The target is a Tim44-like domain-containing protein from Alphaproteobacteria.

Target sequence: MNDKSFSEESFLKGAKKAFKIIVSSYKENNINEARNLLSPKVFDAFQGETSLGGNNLKSFQITELKASVIKIEVIKKIAKIKVLFESSQRSLFEKKTETLNVKDIWTFEKIIESNNPNWVLAEVTTE

Starting nanobody, numbered sequentially along the chain: QVQLQESGGGSVQAGGSLTLSCAASGYTFKGYAMGWFRQAPGKENEGVAAISGFLGSQTYADSVKGRFTISRDNAKDTVYLRMNSLKPEDTAIYYCASGARLYLGSDYYDYWGQGTQVTVSS

Modelled complex:
């Protein structure tokens, strides 16, 4: 089943915005700011965790961000898109600045033909 | 008592592949970053790849990008390093390590395994 309005370019713009909001909200221990971008399962998991780096973190910035589609599936009116994010992340701690190139693989889901069909983060890959 | 045990090392010809495993015990694995480090004779220990605990975020040394893949299975408390397109310069003792945050510097890792030898012949 095809979503006739779907554009990979437009989806990836939204996915990049979601990535910035979710990662920053997690790093700042304020995941409620990202609630509408998360599935209930992922939100509950985030809400139960404190970022291990957050206690000493003074500021956090994503300085470079690229996103590409790895895989698209549609199963029973649920669209799933697996996205590769490649970012440069700068963290300022009290006495130290760290810059790191980071790869994240996330799966977004949407219910096709929903009245308000927002994409949400449904899985993060640890494999 | 935290324990990390590597396995999967061995000898392989250049261009070949190996997968290293690191089994963790004695702590809450899913909350910790895991890293792979290597040390070749006469060289300093260098970070190869690391993966964060909750988000599963990955980072790689430039020398292995595109060839090596780190992953973790939190149900088995195990981290993996899949090494493809191996080169003689990848020959080293490979160490698994556990620490608080994602980074390739060895100073950020508190717990270390015993190491496993990887030898890549031309």

All structures and binding effects here are model predictions, so experiments might show something different.

## Variant 1: position 33

After changing A to G at binder position 33, in CDR1, predicted binding is far worse than that of the parent, the best design so far. A33 has no steady contact with the target, yet the variant cannot be placed reliably. Contacts do not explain this, though flexible glycine may loosen the loop's support. A33 stays.

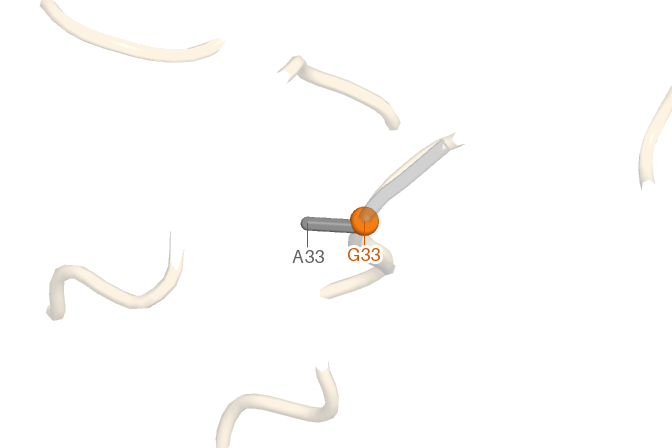
A to G at position 33, laid onto the parent's pose, with old side chains gray, new ones orange and target residues blue, though none is near enough to draw here. Only one of the repeated predictions is pictured each time, with dashes for its possible hydrogen bonds; a bond that most other predictions lack is treated as absent in the text.

## Variant 2: position 30

This variant changes K to T at position 30, in CDR1, and is predicted to be neutral for binding. The lysine only grazes target E49, and the threonine makes no lasting contact, so there seems little to lose. Elsewhere, binder Q58 gains a hydrogen bond to the backbone of target T126, while binder F54 leaves target Y26. The parent is kept.

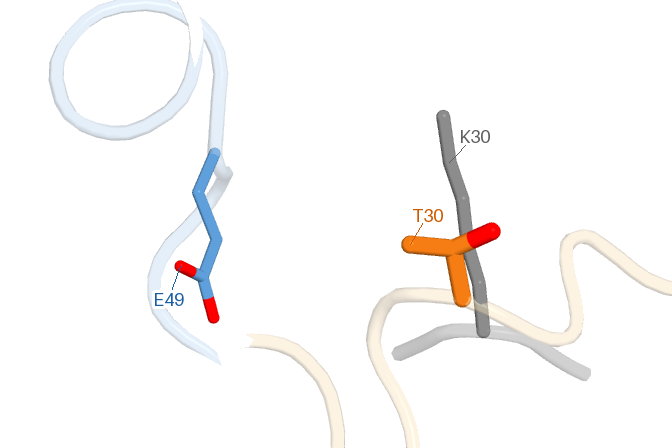
K to T at position 30, with target E49.

## Variant 3: position 55

As a result of changing L to S at position 55, in CDR2, much of the predicted affinity is lost. The leucine rests against Y26 and F46, two aromatic residues in the target's helices, and with serine no dependable binding arrangement emerges. A small polar side chain probably cannot cover this greasy surface. L55 stays.

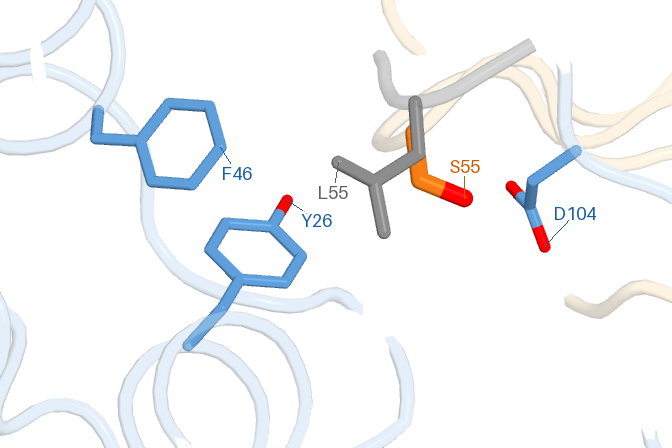
L to S at position 55, laid onto the parent's pose, with target Y26, F46 and D104.

## Variant 4: positions 54, 57 and 101

After changing F to Q at position 54, S to P at 57 and R to K at 101, modelled binding is far worse than the parent's. In the parent's CDR2, F54 lies against target Y26, A45, F46 and E49, and S57 hydrogen-bonds to target D104. In CDR3, R101 meets target F93 and forms a salt bridge with E98.

The variant's placement is uncertain. Losing an aromatic ring or constraining the backbone with proline could be responsible, but the changes cannot be judged separately. None is kept.

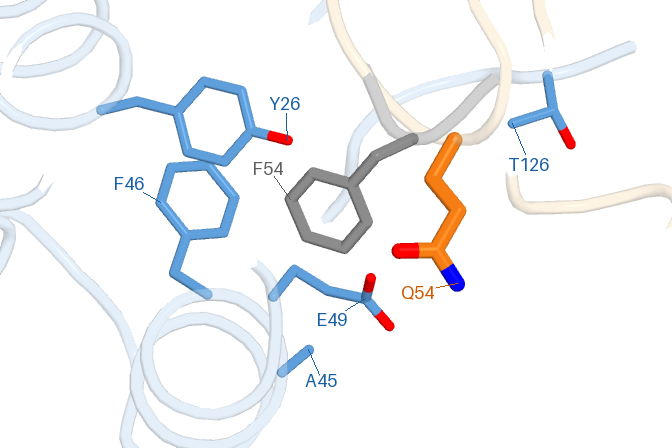
F to Q at position 54, laid onto the parent's pose, with target Y26, A45, F46 and E49.

## Variant 5: positions 55, 57 and 58

This variant changes L to T at position 55, S to T at 57 and Q to R at 58, and the predicted verdict is strongly destabilizing for binding. The parent's Q58 leans on target K103 and pairs with it backbone to backbone, next to the contacts of binder L55 and S57. The variant finds no convincing fit. Given variant 3, losing leucine is a plausible cause, though the other changes may contribute. The parent stands.

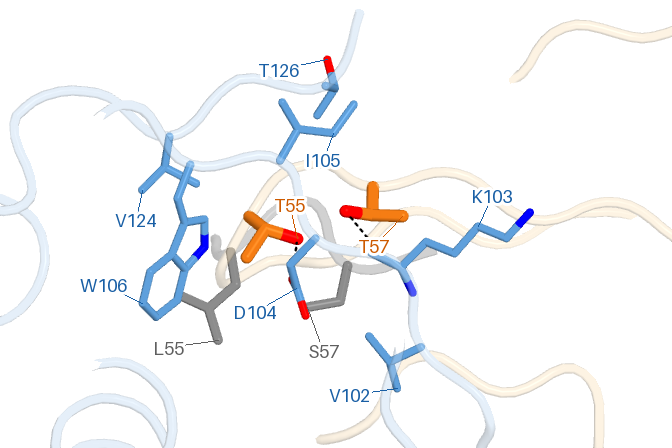
L to T at position 55 and S to T at 57, with target V102 through W106, V124 and T126.

## Variant 6: position 54

As a result of changing F to I at position 54, predicted affinity is gained. Phenylalanine touches target Y26, A45, F46 and E49, whereas isoleucine here keeps only F46 and E49. The contacts alone do not explain the gain, but a compact, branched hydrophobic group may sit more comfortably than a ring. I54 is carried forward in the new parent.

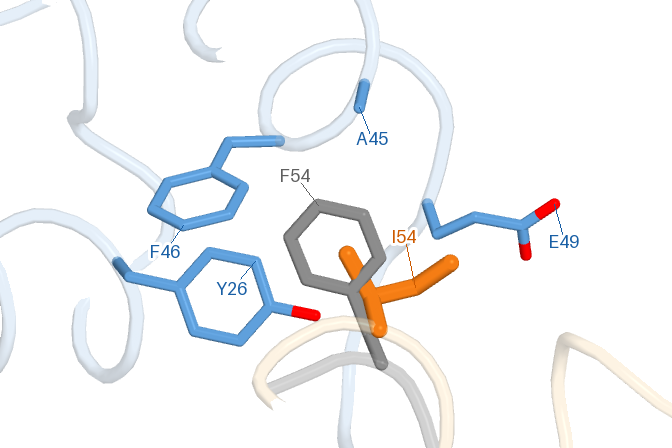
F to I at position 54, with target Y26, A45, F46 and E49.

## Variant 7: position 103

After changing Y to M at position 103, in CDR3, computed binding is on par with the parent's. Tyrosine lies against target E98 and L100, while methionine reaches F93 and E98. Binder R101 loses its salt bridge to target E98, and binder L55 leaves target Y26. The new packing may offset these losses. The change is not kept.

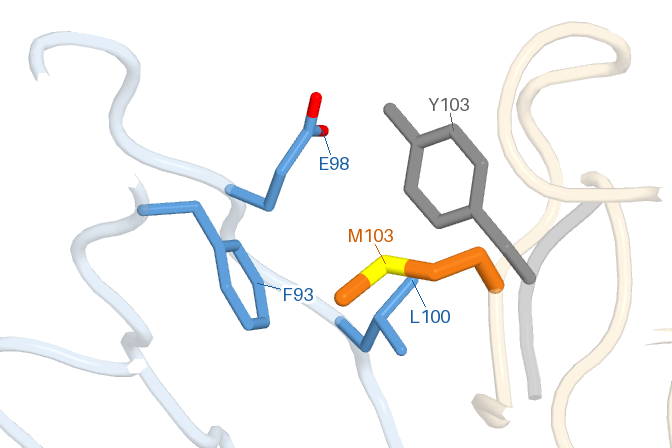
Y to M at position 103, with target F93, E98 and L100.

## Variant 8: positions 100, 103 and 105

This variant changes A to K at position 100, Y to T at 103 and G to D at 105, all in CDR3, and is predicted to stabilize binding. Lysine settles against target G53, which alanine only brushed. Threonine trades tyrosine's packing for a hydrogen bond to target E98. Aspartate forms a salt bridge with target K96, where glycine had no steady partner.

These polar pairings plausibly suit the charged target strand, even though binder Y108 lets go of target E98 and binder R101 now sits near the likewise positive target K96. No single change can take the credit, and all three enter the parent.

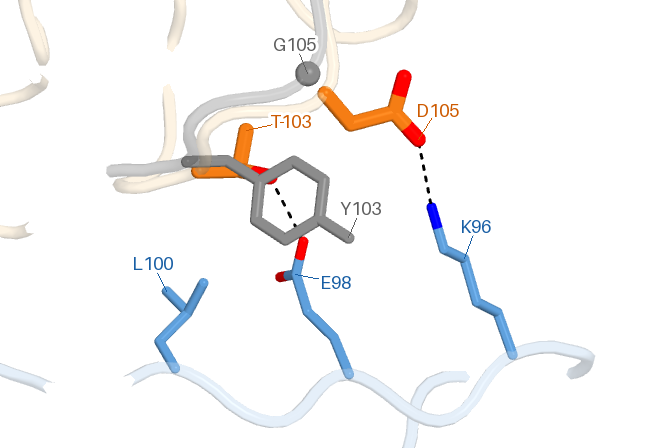
Y to T at position 103 and G to D at 105, with target K96, E98 and L100.

## Variant 9: position 102

As a result of changing L to H at position 102, in CDR3, predicted affinity is lost. Both side chains contact target V102, but the more polar histidine is probably a poorer partner for valine. New contacts from binder I54 to target Y26 and from binder T59 to target L100 do not make up the difference. Leucine stays.

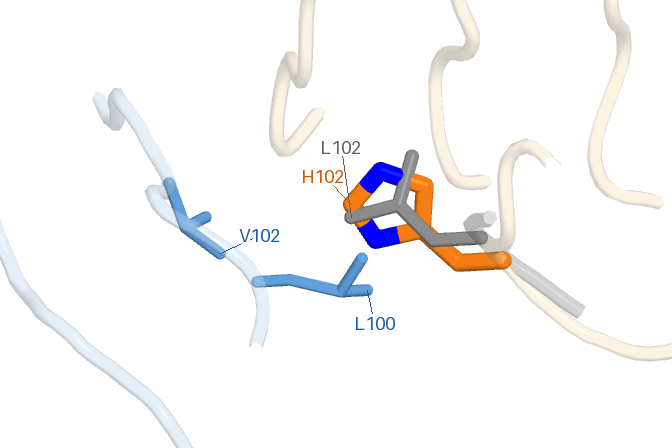
L to H at position 102, with target L100 and V102.

## Variant 10: position 108

After changing Y to P at position 108, in CDR3, expected binding is about equal to the parent's. Tyrosine's contact with target K96 disappears, suggesting that it is dispensable. Elsewhere, binder Y32 meets target L52, binder L55 shifts from target Y26 to W106, and binder D105 approaches the similarly negative target E98. The parent keeps Y108.

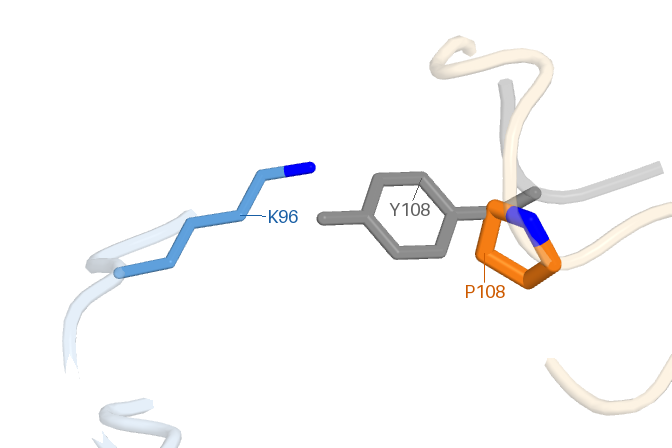
Y to P at position 108, with target K96.

## Variant 11: position 31

This variant changes G to K at position 31, in CDR1, and the computed verdict is neutral for binding. Glycine hardly reaches target E49, whereas lysine lies against it and forms a salt bridge. Binder K100 also picks up target L52. The new charge pair may only repay the cost of shedding water and ordering a long side chain. G31 stays.

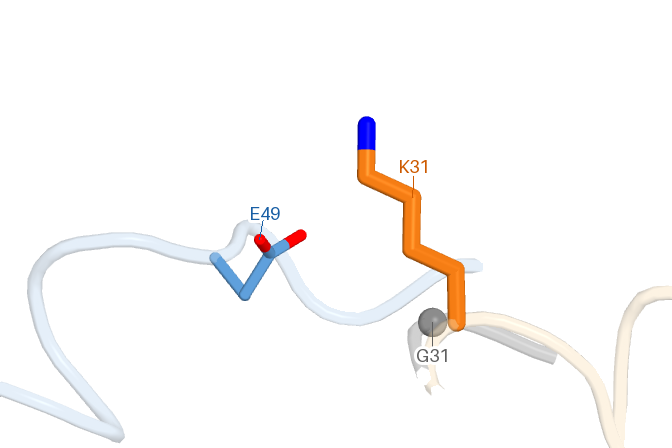
G to K at position 31, with target E49.

## Variant 12: positions 58, 100 and 108

As a result of changing Q to K at position 58, K to Y at 100 and Y to N at 108, predicted affinity is neither gained nor lost. Binder K58 stops packing against target K103 but preserves their backbone hydrogen bond, which needs no particular side chain, and adds one to the backbone of target E127.

Binder Y100 gives up target G53 and just skims L52, N108 has only a faint contact with target K96, and binder D105 nears the like charge of target E98. The parent is unchanged.

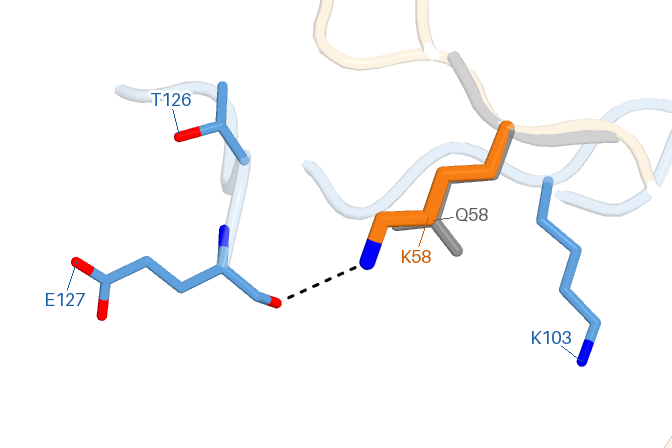
Q to K at position 58, with target K103, T126 and E127.

## Variant 13: position 31

After changing G to E at position 31, predicted binding is level with the parent's. Like glycine, glutamate scarcely meets target E49. Since neither charge makes a clear difference here, the position appears peripheral. G31 again stays.

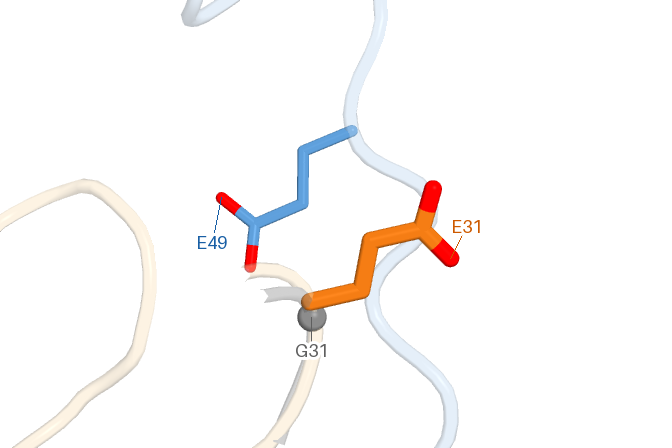
G to E at position 31, with target E49.

## Variant 14: position 56

This variant changes G to L at position 56, in CDR2, and is modelled as stabilizing for binding. Glycine makes only glancing contact with target K103, D104, T125 and T126. Leucine nestles against target V124, T125 and T126, probably filling vacant space beside the methyl groups of valine and threonine.

The surroundings adjust too. Binder L55 moves from target Y26 to W106, binder S71 moves from target E127 to T126, and the T126 backbone gains a hydrogen bond with binder Q58 while losing one with binder R72. L56 joins the parent.

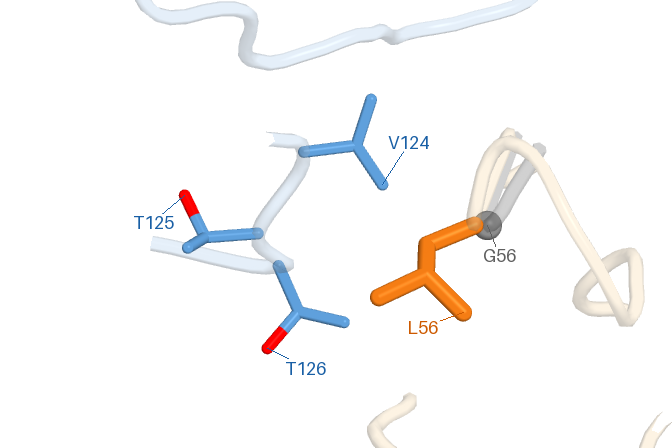
G to L at position 56, with target V124, T125 and T126.

## Variant 15: position 101

As a result of changing R to Y at position 101, computed affinity is essentially unchanged. Tyrosine keeps the contact with target F93, adds target N56 and L57, and hydrogen-bonds to the N56 backbone. Arginine's salt bridge to target E98 goes, but so does its like-charge approach to K96. Binder L55, T59 and L104 gain contacts with target I22, L100 and E98, respectively. Gains and losses seem to cancel, and R101 stays.

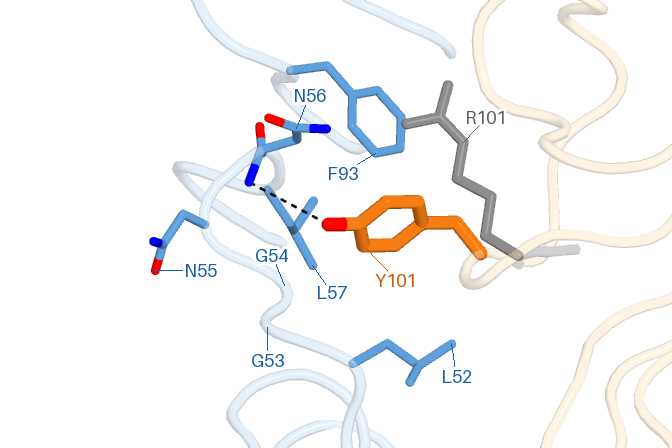
R to Y at position 101, with target L52 through L57 and F93.

## Variant 16: positions 55, 57 and 105

After changing L to E at position 55, S to G at 57 and D to I at 105, predicted binding is far worse than the parent's. Glutamate abandons target F46 and W106 for T126. Glycine still hydrogen-bonds to target D104, using its backbone. Isoleucine touches target K96 and E98 but cannot replace the salt bridge.

Putting a charge at position 55 probably hurts, in keeping with the earlier polar replacements, although this variant does not isolate it. All three changes are dropped.

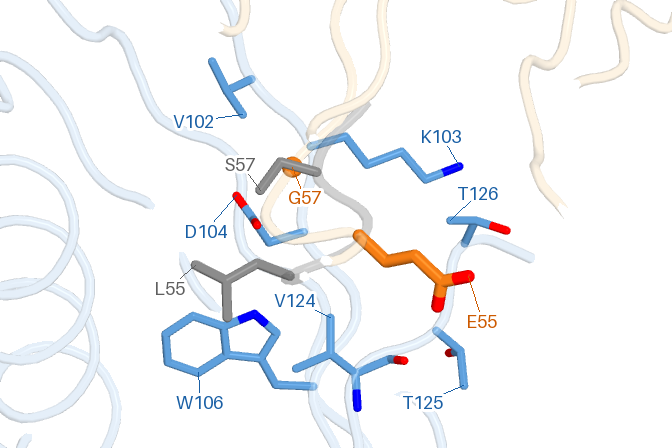
L to E at position 55 and S to G at 57, with target residues including D104, W106 and T126.

## Variant 17: positions 56, 102 and 104

This variant changes L to R at position 56, L to V at 102 and L to N at 104, and is predicted to destabilize binding. Arginine retains target T126 but loses V124 and T125. The shorter valine no longer rests on target V102 and only grazes E98 and L100. Asparagine, like the leucine before it, hardly reaches target L100. Binder L55 also slips from target W106 back to Y26.

Thinner hydrophobic packing at positions 56 and 102 is a likely cause, though their shares are unknown. The parent is kept.

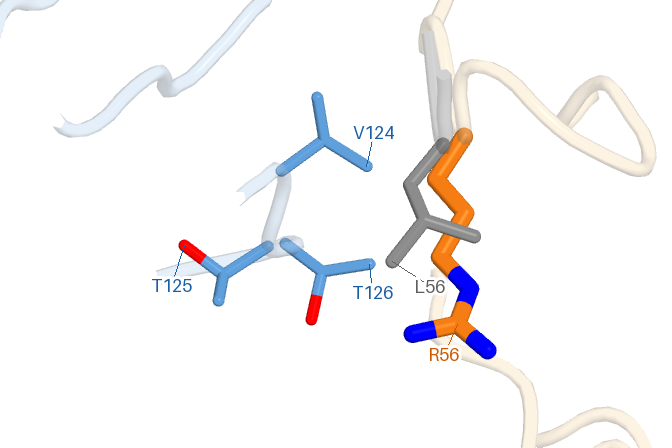
L to R at position 56, with target V124, T125 and T126.

## What this target wants from a binder

The best design is variant 14, predicted to bind far better than the starting nanobody. It carries F to I at position 54, G to L at 56, A to K at 100, Y to T at 103 and G to D at 105.

Final sequence: QVQLQESGGGSVQAGGSLTLSCAASGYTFKGYAMGWFRQAPGKENEGVAAISGILLSQTYADSVKGRFTISRDNAKDTVYLRMNSLKPEDTAIYYCASGKRLTLDSDYYDYWGQGTQVTVSS

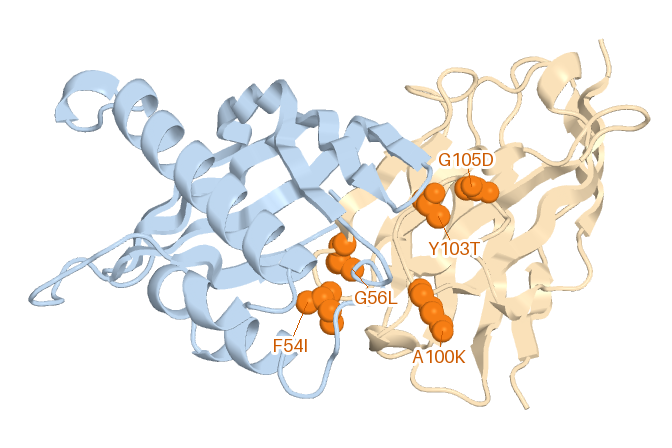
The final complex, with the target pale blue, the binder pale orange and the side chains that differ from the start as orange spheres.

The predictions favor a run of aliphatic side chains in CDR2: I54 against target A45, F46 and E49, L55 against target F46 and W106, and L56 against target V124 through T126. Beside them, binder S57, Q58 and T59 hydrogen-bond along a target strand at D104, K103 and N101.

In CDR3, they favor leucine at position 102 against target V102, with polar partners for the nearby charges: T103 for target E98 and D105 for target K96. These two are supported only as a set with binder K100, which ends up against target L52. Position 101 covers target F93 about equally well with arginine or tyrosine, and the changes tried at binder positions 30, 31 and 108 make little difference.

The predictions argue against polar or charged residues at position 55, histidine at 102 and glycine at 33. They also disfavor combined changes that strip hydrophobic packing from positions 54, 56 or 102.